Researcher: The target is the flagellar protein FliL from Aliidiomarina: MRKYVKGALITVMLWILTASVHAQSEQRQVYFAFEPDITTNFVKLDDTRHLGYVRISVQAVVGSVNDLQLLEHHAPLLRDAFIEIFGEAQEGKVRSLTGRDEIRRDCLSRAQELMEQETGREVIENLIFTNYLYQ

The starting design is a 78-residue minibinder: MTELEKYKRKYRRFLRGFREYIKDFGMTMEEIIEYIKSDRFNKEYQAKLSYYYYMLLYLYDMIQYIIERNKRREKEKQ

Here is the predicted structure of the unmutated complex.
């Protein structure tokens, strides 16, 4: 009984170590920062004579380091799409937490579509707005 | 109008707007761009200055992208 307990403990430790290595390697996130930041304007709800401005820092979560060059190559096309999506949004959407998440989802969907059209691959797993400033 | 011409017109429009916005700064375009790149200016910029600058960078990159994509697509036809 003691022999089987020691052997089982070592086996469990080896499985834990193996799982940790596999999990650590799968947990590695590859990020691409879109530069320059996205800027656009919007008409203010309370004062239609003045423009509001939004500046957004966007990062893509990429599934493979090998796809970073594909993403970098097409980044101008994706930024153009993000600017279009923000340009269609009204101030209420731009300034609300729910509206911001809707814009993020629309940007992600469009980026995935464009990358598949240009490369035949689903390069982008997610988008993150790492900085979101408005005036 | 071609896609390329559309973005070139937009770039020229934004460049004209940028020059008009900064005309009372008492600086040349080159000096303003250098100032925007400095740490002091980046910490003190206004939303409108940032808007013009980043829109111009984006439009330049998009123009270069379209030029390259058009060349690639012409090669694929041959």
């Amino acid at each position: 009984m003691r022999k089987y307990v020691k052997g089982a403990l070592i086996t469990v430790m080896l499985w834990i170590l193996t799982a940790s290595v596999h999990a650590q390697s799968e947990q590695r996130q590859v990020y691409f920062a879109f530069e320059p930041d996205i800027t656009t304007n919007f008409v203010k709800l309370d004062d239609t004579r003045h423009l509001g401005y939004v500046r957004i820092s966007v990062q893509a979560v990429v599934g493979s380091v090998n796809d970073l060059q594909l993403l970098e190559h097409h980044a101008p096309l994706l930024r153009d799409a993000f600017i279009e999506i923000f340009g269609e949004a009204q101030e209420g959407k731009v300034r609300s937490l729910t509206g911001r998440d809707e814009i993020r989802r629309d940007c992600l969907s469009r980026a995935q579509e464009l990358m598949e059209q240009e490369t035949g691959r689903e390069v982008i797993e997610n988008l993150i707005f790492t900085n979101y400033l408005y005036q | 109008m071609t896609e390329l011409e559309k973005y070139k017109r937009k770039y020229r429009r934004f460049l004209r707007g940028f020059r008009e916005y900064i005309k009372d700064f008492g600086m040349t375009m080159e000096e303003i761009i250098e100032y925007i790149k400095s740490d002091r200016f980046n910490k003190e910029y206004q939303a409108k200055l940032s808007y013009y600058y980043y829109m111009l960078l984006y439009l330049y990159d998009m123009i270069q992208y379209i030029i390259e994509r058009n060349k690639r697509r012409e090669k694929e036809k041959q």

Where do they meet?

Modeller: The binder's third helix lies across target strand residues, including T39, Y53 and R55, and a helical patch including P76, L77, R79, D80 and I83. All structures and binding effects here are computed predictions, not experimental results. Each variant is compared with the template, the best design so far.

Researcher: Take M to F at position 62 and Y to R at position 65. Both original residues contact target P76 and L77; the methionine also meets D80, and the tyrosine hydrogen-bonds to H74. Would this variant bind less well?

Modeller: Yes, far less well, by prediction. No reliable arrangement emerges, and neither mutation can be blamed alone.

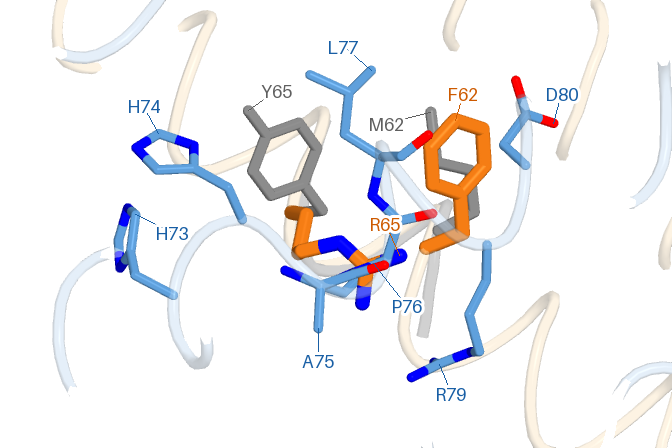
M to F at position 62 and Y to R at position 65, overlaid on the template pose near target H74, P76 and D80, with old side chains gray, new ones orange and target residues blue. In every panel, a dashed line is a polar contact in that particular model; the text goes by what most predictions agree on, which may be fewer bonds.

Researcher: Do Y to F at position 54 and E to D at position 68 improve affinity? The tyrosine rests against target P36 and T39 and hydrogen-bonds to R55; the glutamate grazes target H73.

Modeller: No, predicted affinity is much poorer, with no dependable pose. Losing the hydroxyl might matter, but so might shortening the acid.

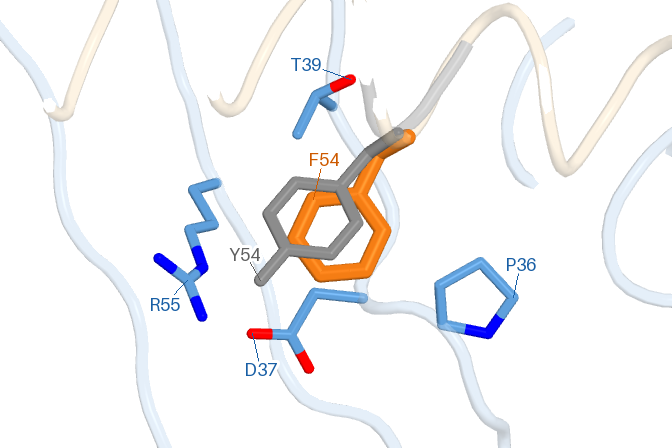
Y to F at position 54, overlaid on the template pose near target P36, T39 and R55.

Researcher: Consider D to L at position 61 and Y to L at position 65. Both originals touch target P76, and they bond to its R79 and H74 respectively. Is this variant worse?

Modeller: Yes, it is predicted to be far worse, and its placement is uncertain. Leucine cannot form the aspartate's salt bridge, which may contribute.

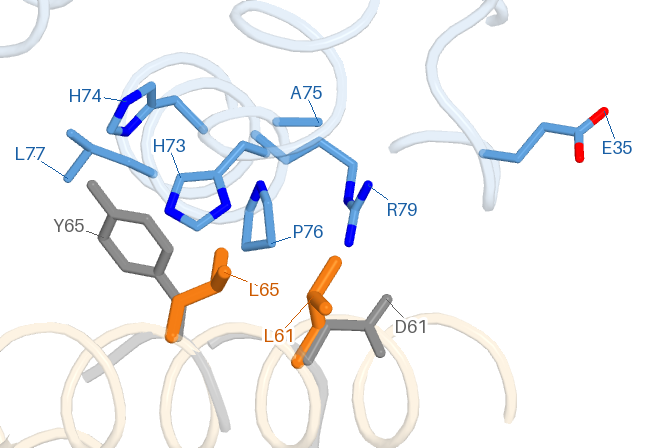
D to L at position 61 and Y to L at position 65, overlaid on the template pose near target H74, P76 and R79.

Researcher: Binder F25 has no lasting contact, and binder Y45 grazes target R55. True or false: F to L at position 25 with Y to Q at position 45 weakens binding.

Modeller: True, greatly, in the prediction. No clear pose emerges, and those sparse contacts don't explain why.

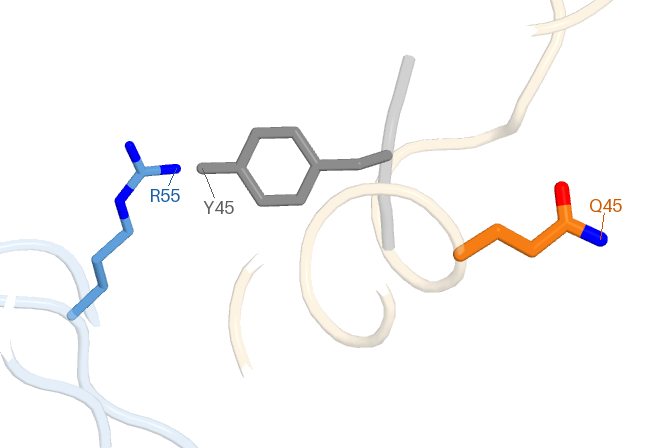
Y to Q at position 45, overlaid on the template pose near target R55.

Researcher: Suppose we take E to D at position 68 and R to K at position 69. The glutamate brushes target H73, the arginine target L77 and E118. An upgrade?

Modeller: No, a large predicted downgrade. Neither replacement holds a contact, the binder shifts, and its R73 loses a salt bridge to target E118. Preserving charge apparently isn't enough.

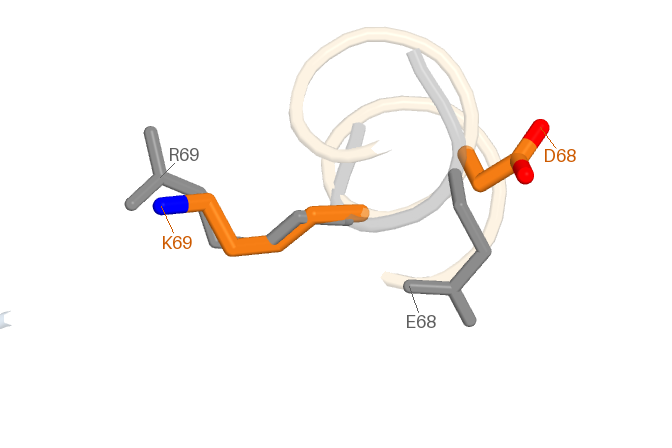
E to D at position 68 and R to K at position 69, with the template overlaid on the new pose.

Researcher: Could M to N at position 62 with E to R at position 68 weaken the interaction? The methionine covers target P76, L77 and D80, while the glutamate skims target H73.

Modeller: Yes, it is expected to weaken sharply. In a different pose, binder N62 hydrogen-bonds to target R79 and D80 and keeps P76 but leaves L77; binder R68 holds no contact. New polar bonds may not repay lost hydrophobic packing.

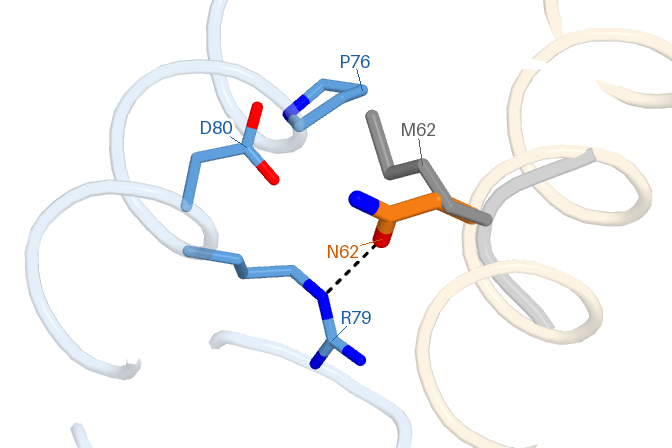
M to N at position 62 near target P76, R79 and D80, with the template overlaid on the new pose.

Researcher: Binder Y45 grazes target R55, and binder Y58 contacts target I83 and hydrogen-bonds to D80. Would the variant with Y to F at position 45 and Y to E at position 58 bind less well?

Modeller: Yes, far less well as modelled, with no trustworthy pose. Glutamate might repel target D80, though its effect isn't isolated.

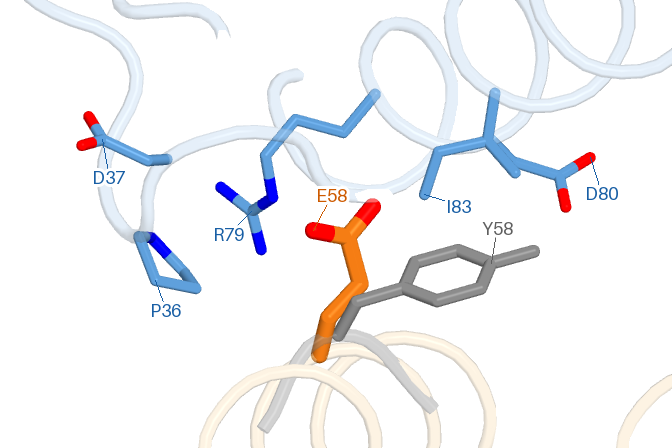
Y to E at position 58, overlaid on the template pose near target R79, D80 and I83.

Researcher: Do E to D at position 68 and R to K at position 73 give better affinity? The glutamate brushes target H73, and the arginine pairs with target E118.

Modeller: No, computed affinity is much poorer. Neither replacement keeps a contact, and the pose shifts, separating binder Y58 from target D80 and loosening binder Y51 from target T39. The shorter side chains may lack reach.

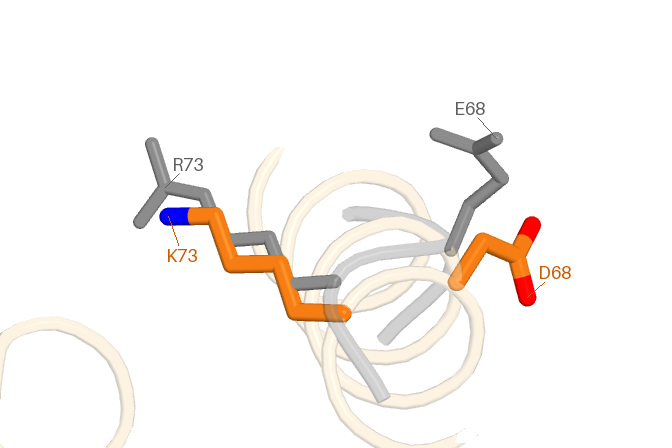
E to D at position 68 and R to K at position 73, with the template overlaid on the new pose.

Researcher: Take D to N at position 39 and Y to H at position 58. The loop aspartate has no stable contact; the tyrosine meets target D80 and I83. Is this variant worse?

Modeller: No, it is predicted to be better, and becomes the template. Binder H58 keeps target I83 and hydrogen-bonds to both R79 and D80, while binder N39 grazes target R55. Histidine can donate and accept hydrogen bonds, which may suit that charged pair, but either mutation could be responsible.

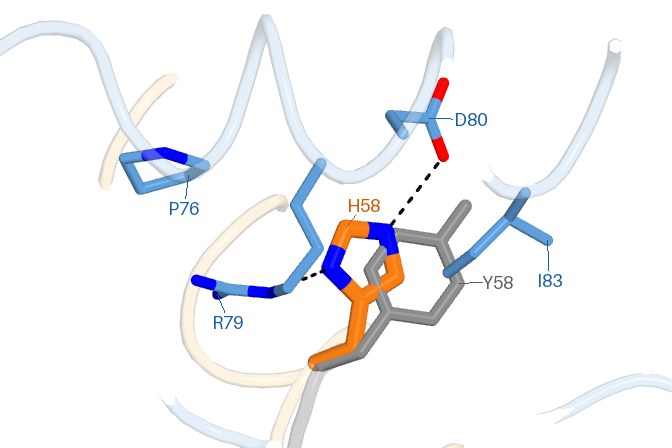
Y to H at position 58 near target R79, D80 and I83.

Researcher: Binder K43 and Q46 make no lasting contacts. True or false: K to N at position 43 with Q to E at position 46 weakens binding.

Modeller: False, predicted binding strengthens, and both join the template. Binder N43 only brushes target Q135 and binder E46 stays free, but binder F41 now lies against target T39, Y53 and V54. The pair may help the loop settle onto those strands.

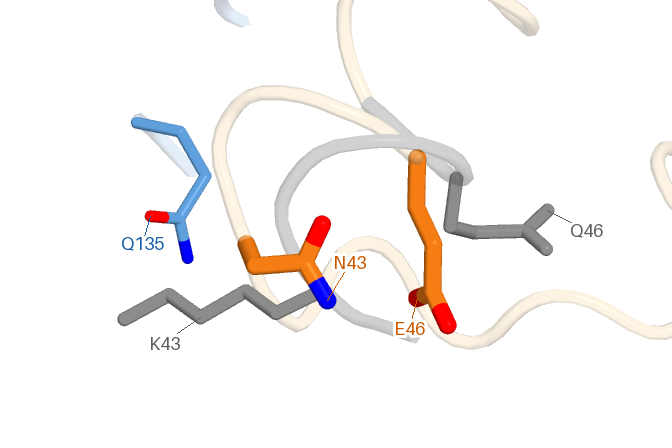
K to N at position 43 and Q to E at position 46, with target Q135.

Researcher: Suppose we swap N to H at position 43 and M to Y at position 62. The asparagine skims target Q135; the methionine covers target P76, L77 and D80. An upgrade?

Modeller: No, more of a wash in the prediction, so the template stays. Both replacements keep those contacts, though binder D61 leaves target P76. Position 62 apparently has room for a ring.

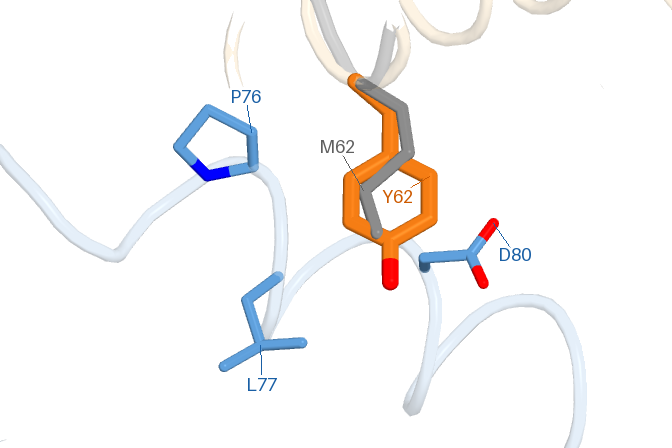
M to Y at position 62 near target P76, L77 and D80.

Researcher: Could N to Q at position 43 with E to H at position 44 weaken the interaction? The asparagine grazes target Q135, and the glutamate leans on target Y53.

Modeller: Unlikely; it is expected to stay similar. Both contacts persist, suggesting position 44 needs no negative charge.

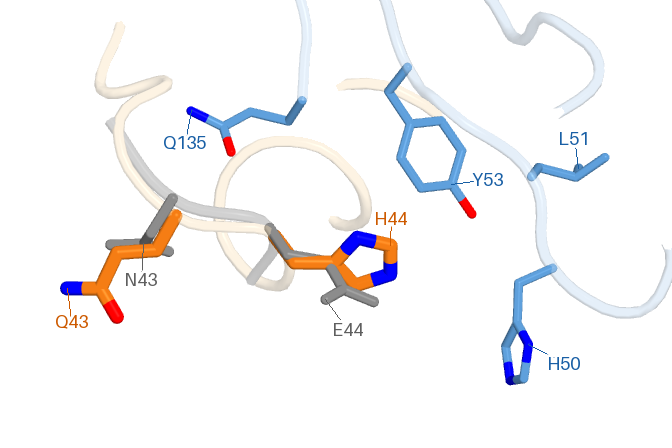
N to Q at position 43 and E to H at position 44 near target Y53 and Q135.

Researcher: Binder Y54 contacts target P36 and T39, and binder Y65 contacts target H74, P76 and L77. With Y to T at position 54 and Y to V at position 65, would it bind less well?

Modeller: Yes, the predicted loss is large. Threonine only skims its patch, valine loses target H74, and binder R72 and R73 lose their salt bridges to target E118, although binder S50 gains a hydrogen bond to target T39. Small branched side chains probably cannot fill the rings' space.

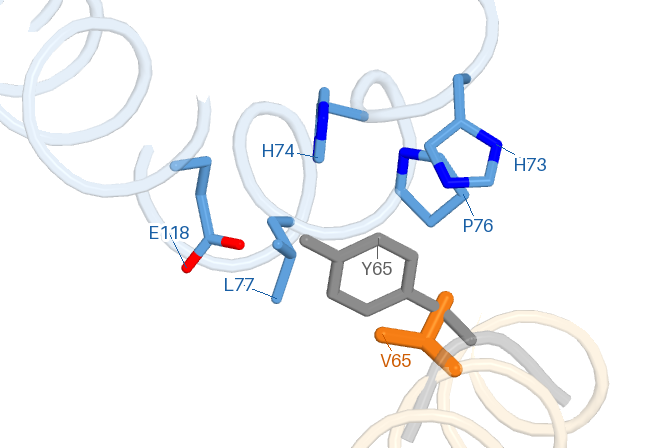
Y to V at position 65 near target H74, P76 and L77.

Researcher: Do F to D at position 41 and E to N at position 44 improve affinity? The phenylalanine spans target T39, Y53 to R55 and L133 to Q135; the glutamate touches target Y53.

Modeller: No, predicted affinity is poorer, despite some contacts gained along the helix. Binder D41 merely brushes target R55 and N131, and binder N44 disengages. Losing the ring's broad packing is the likely cause.

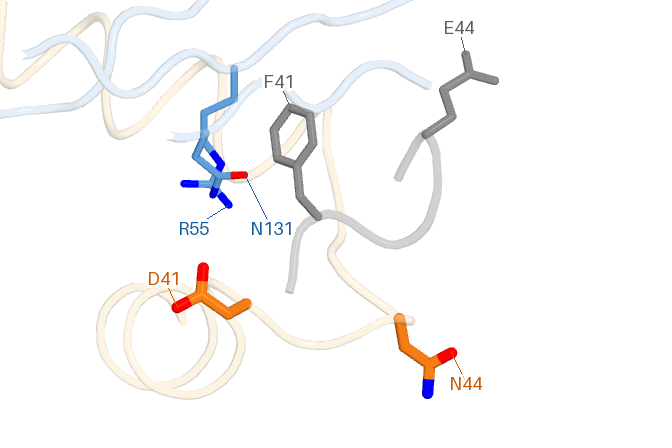
F to D at position 41 and E to N at position 44 near target R55 and N131, with the template overlaid on the new pose.

Researcher: Take E to V at position 44 and Y to H at position 65. The glutamate meets target Y53, the tyrosine target H74, P76 and L77. Is this variant worse?

Modeller: No, they're comparable as modelled. Valine keeps target Y53 and histidine only target P76. Binder M62 also loses target L77, and binder R73 its bridge to target E118, so those contacts seem dispensable here.

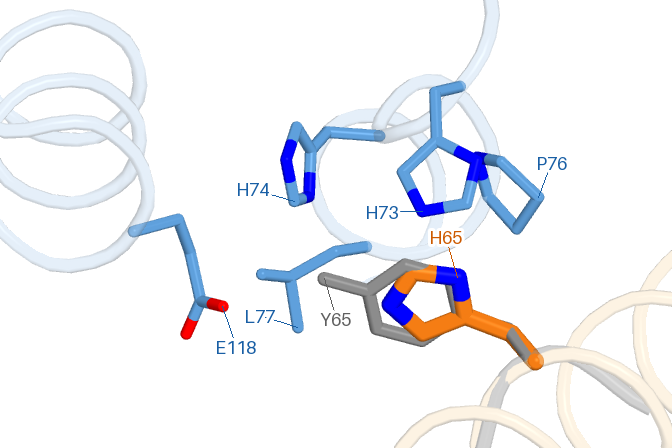
Y to H at position 65 near target H74, P76 and L77.

Researcher: Binder N43 skims target Q135, and binder K48 rests on target Y53. True or false: N to T at position 43 with K to Q at position 48 weakens binding.

Modeller: False; predicted binding barely shifts. Both contacts remain, so lysine's charge appears unnecessary.

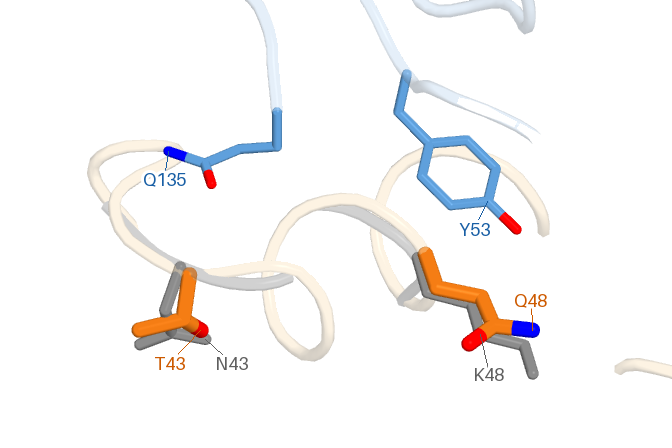
N to T at position 43 and K to Q at position 48 near target Y53 and Q135.

Researcher: Suppose those residues, beside target Q135 and Y53, change instead from N to S at position 43 and K to S at position 48. An upgrade?

Modeller: No, a predicted wash. Even serine keeps both contacts, suggesting length matters little there.

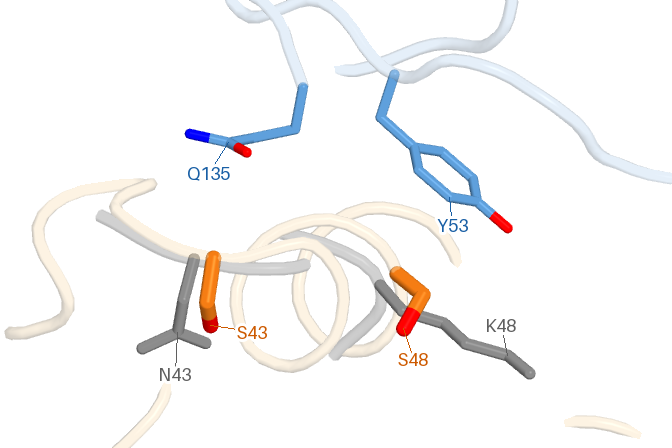
N to S at position 43 and K to S at position 48 near target Y53 and Q135.

Researcher: Which design is best overall?

Modeller: The one carrying D to N at position 39, K to N at position 43, Q to E at position 46 and Y to H at position 58. It has a confidently modelled interface and is predicted to bind far better than the start: MTELEKYKRKYRRFLRGFREYIKDFGMTMEEIIEYIKSNRFNNEYEAKLSYYYYMLLHLYDMIQYIIERNKRREKEKQ

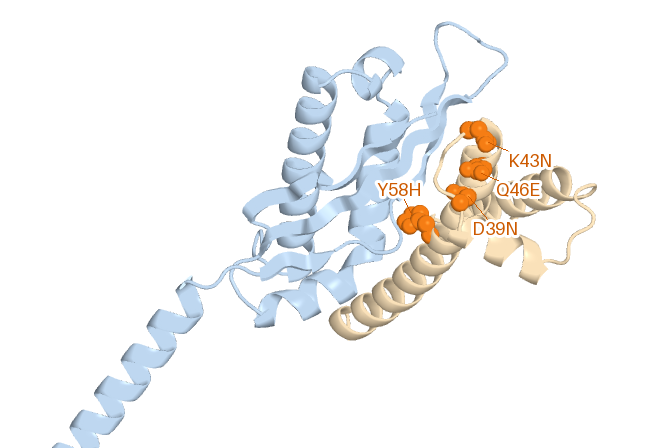
The final complex, with the target pale blue, the binder pale orange and the changed side chains as orange spheres.

Researcher: What does this target want from a binder?

Modeller: The predictions favor aromatic rings at binder positions 41, 51 and 54, covering the target's strands and P36. Against the helical patch, they favor histidine at 58 beside target D80, a large packing residue such as methionine or tyrosine at 62, and tyrosine or histidine at 65. The best design also keeps binder Y7, D61 and E68, plus arginines at 72 and 73 facing target E118. Binder positions 43, 44 and 48 tolerate variety.

The predictions disfavor acids at binder positions 41 or 58, asparagine at 62, removing the rings at 54 and 65, and shortening the charged residues at 68, 69 and 73. Even variants with phenylalanine at 54 or changes at 25 and 45 fare badly. Because the mutations come in pairs, each single-position preference remains an inference.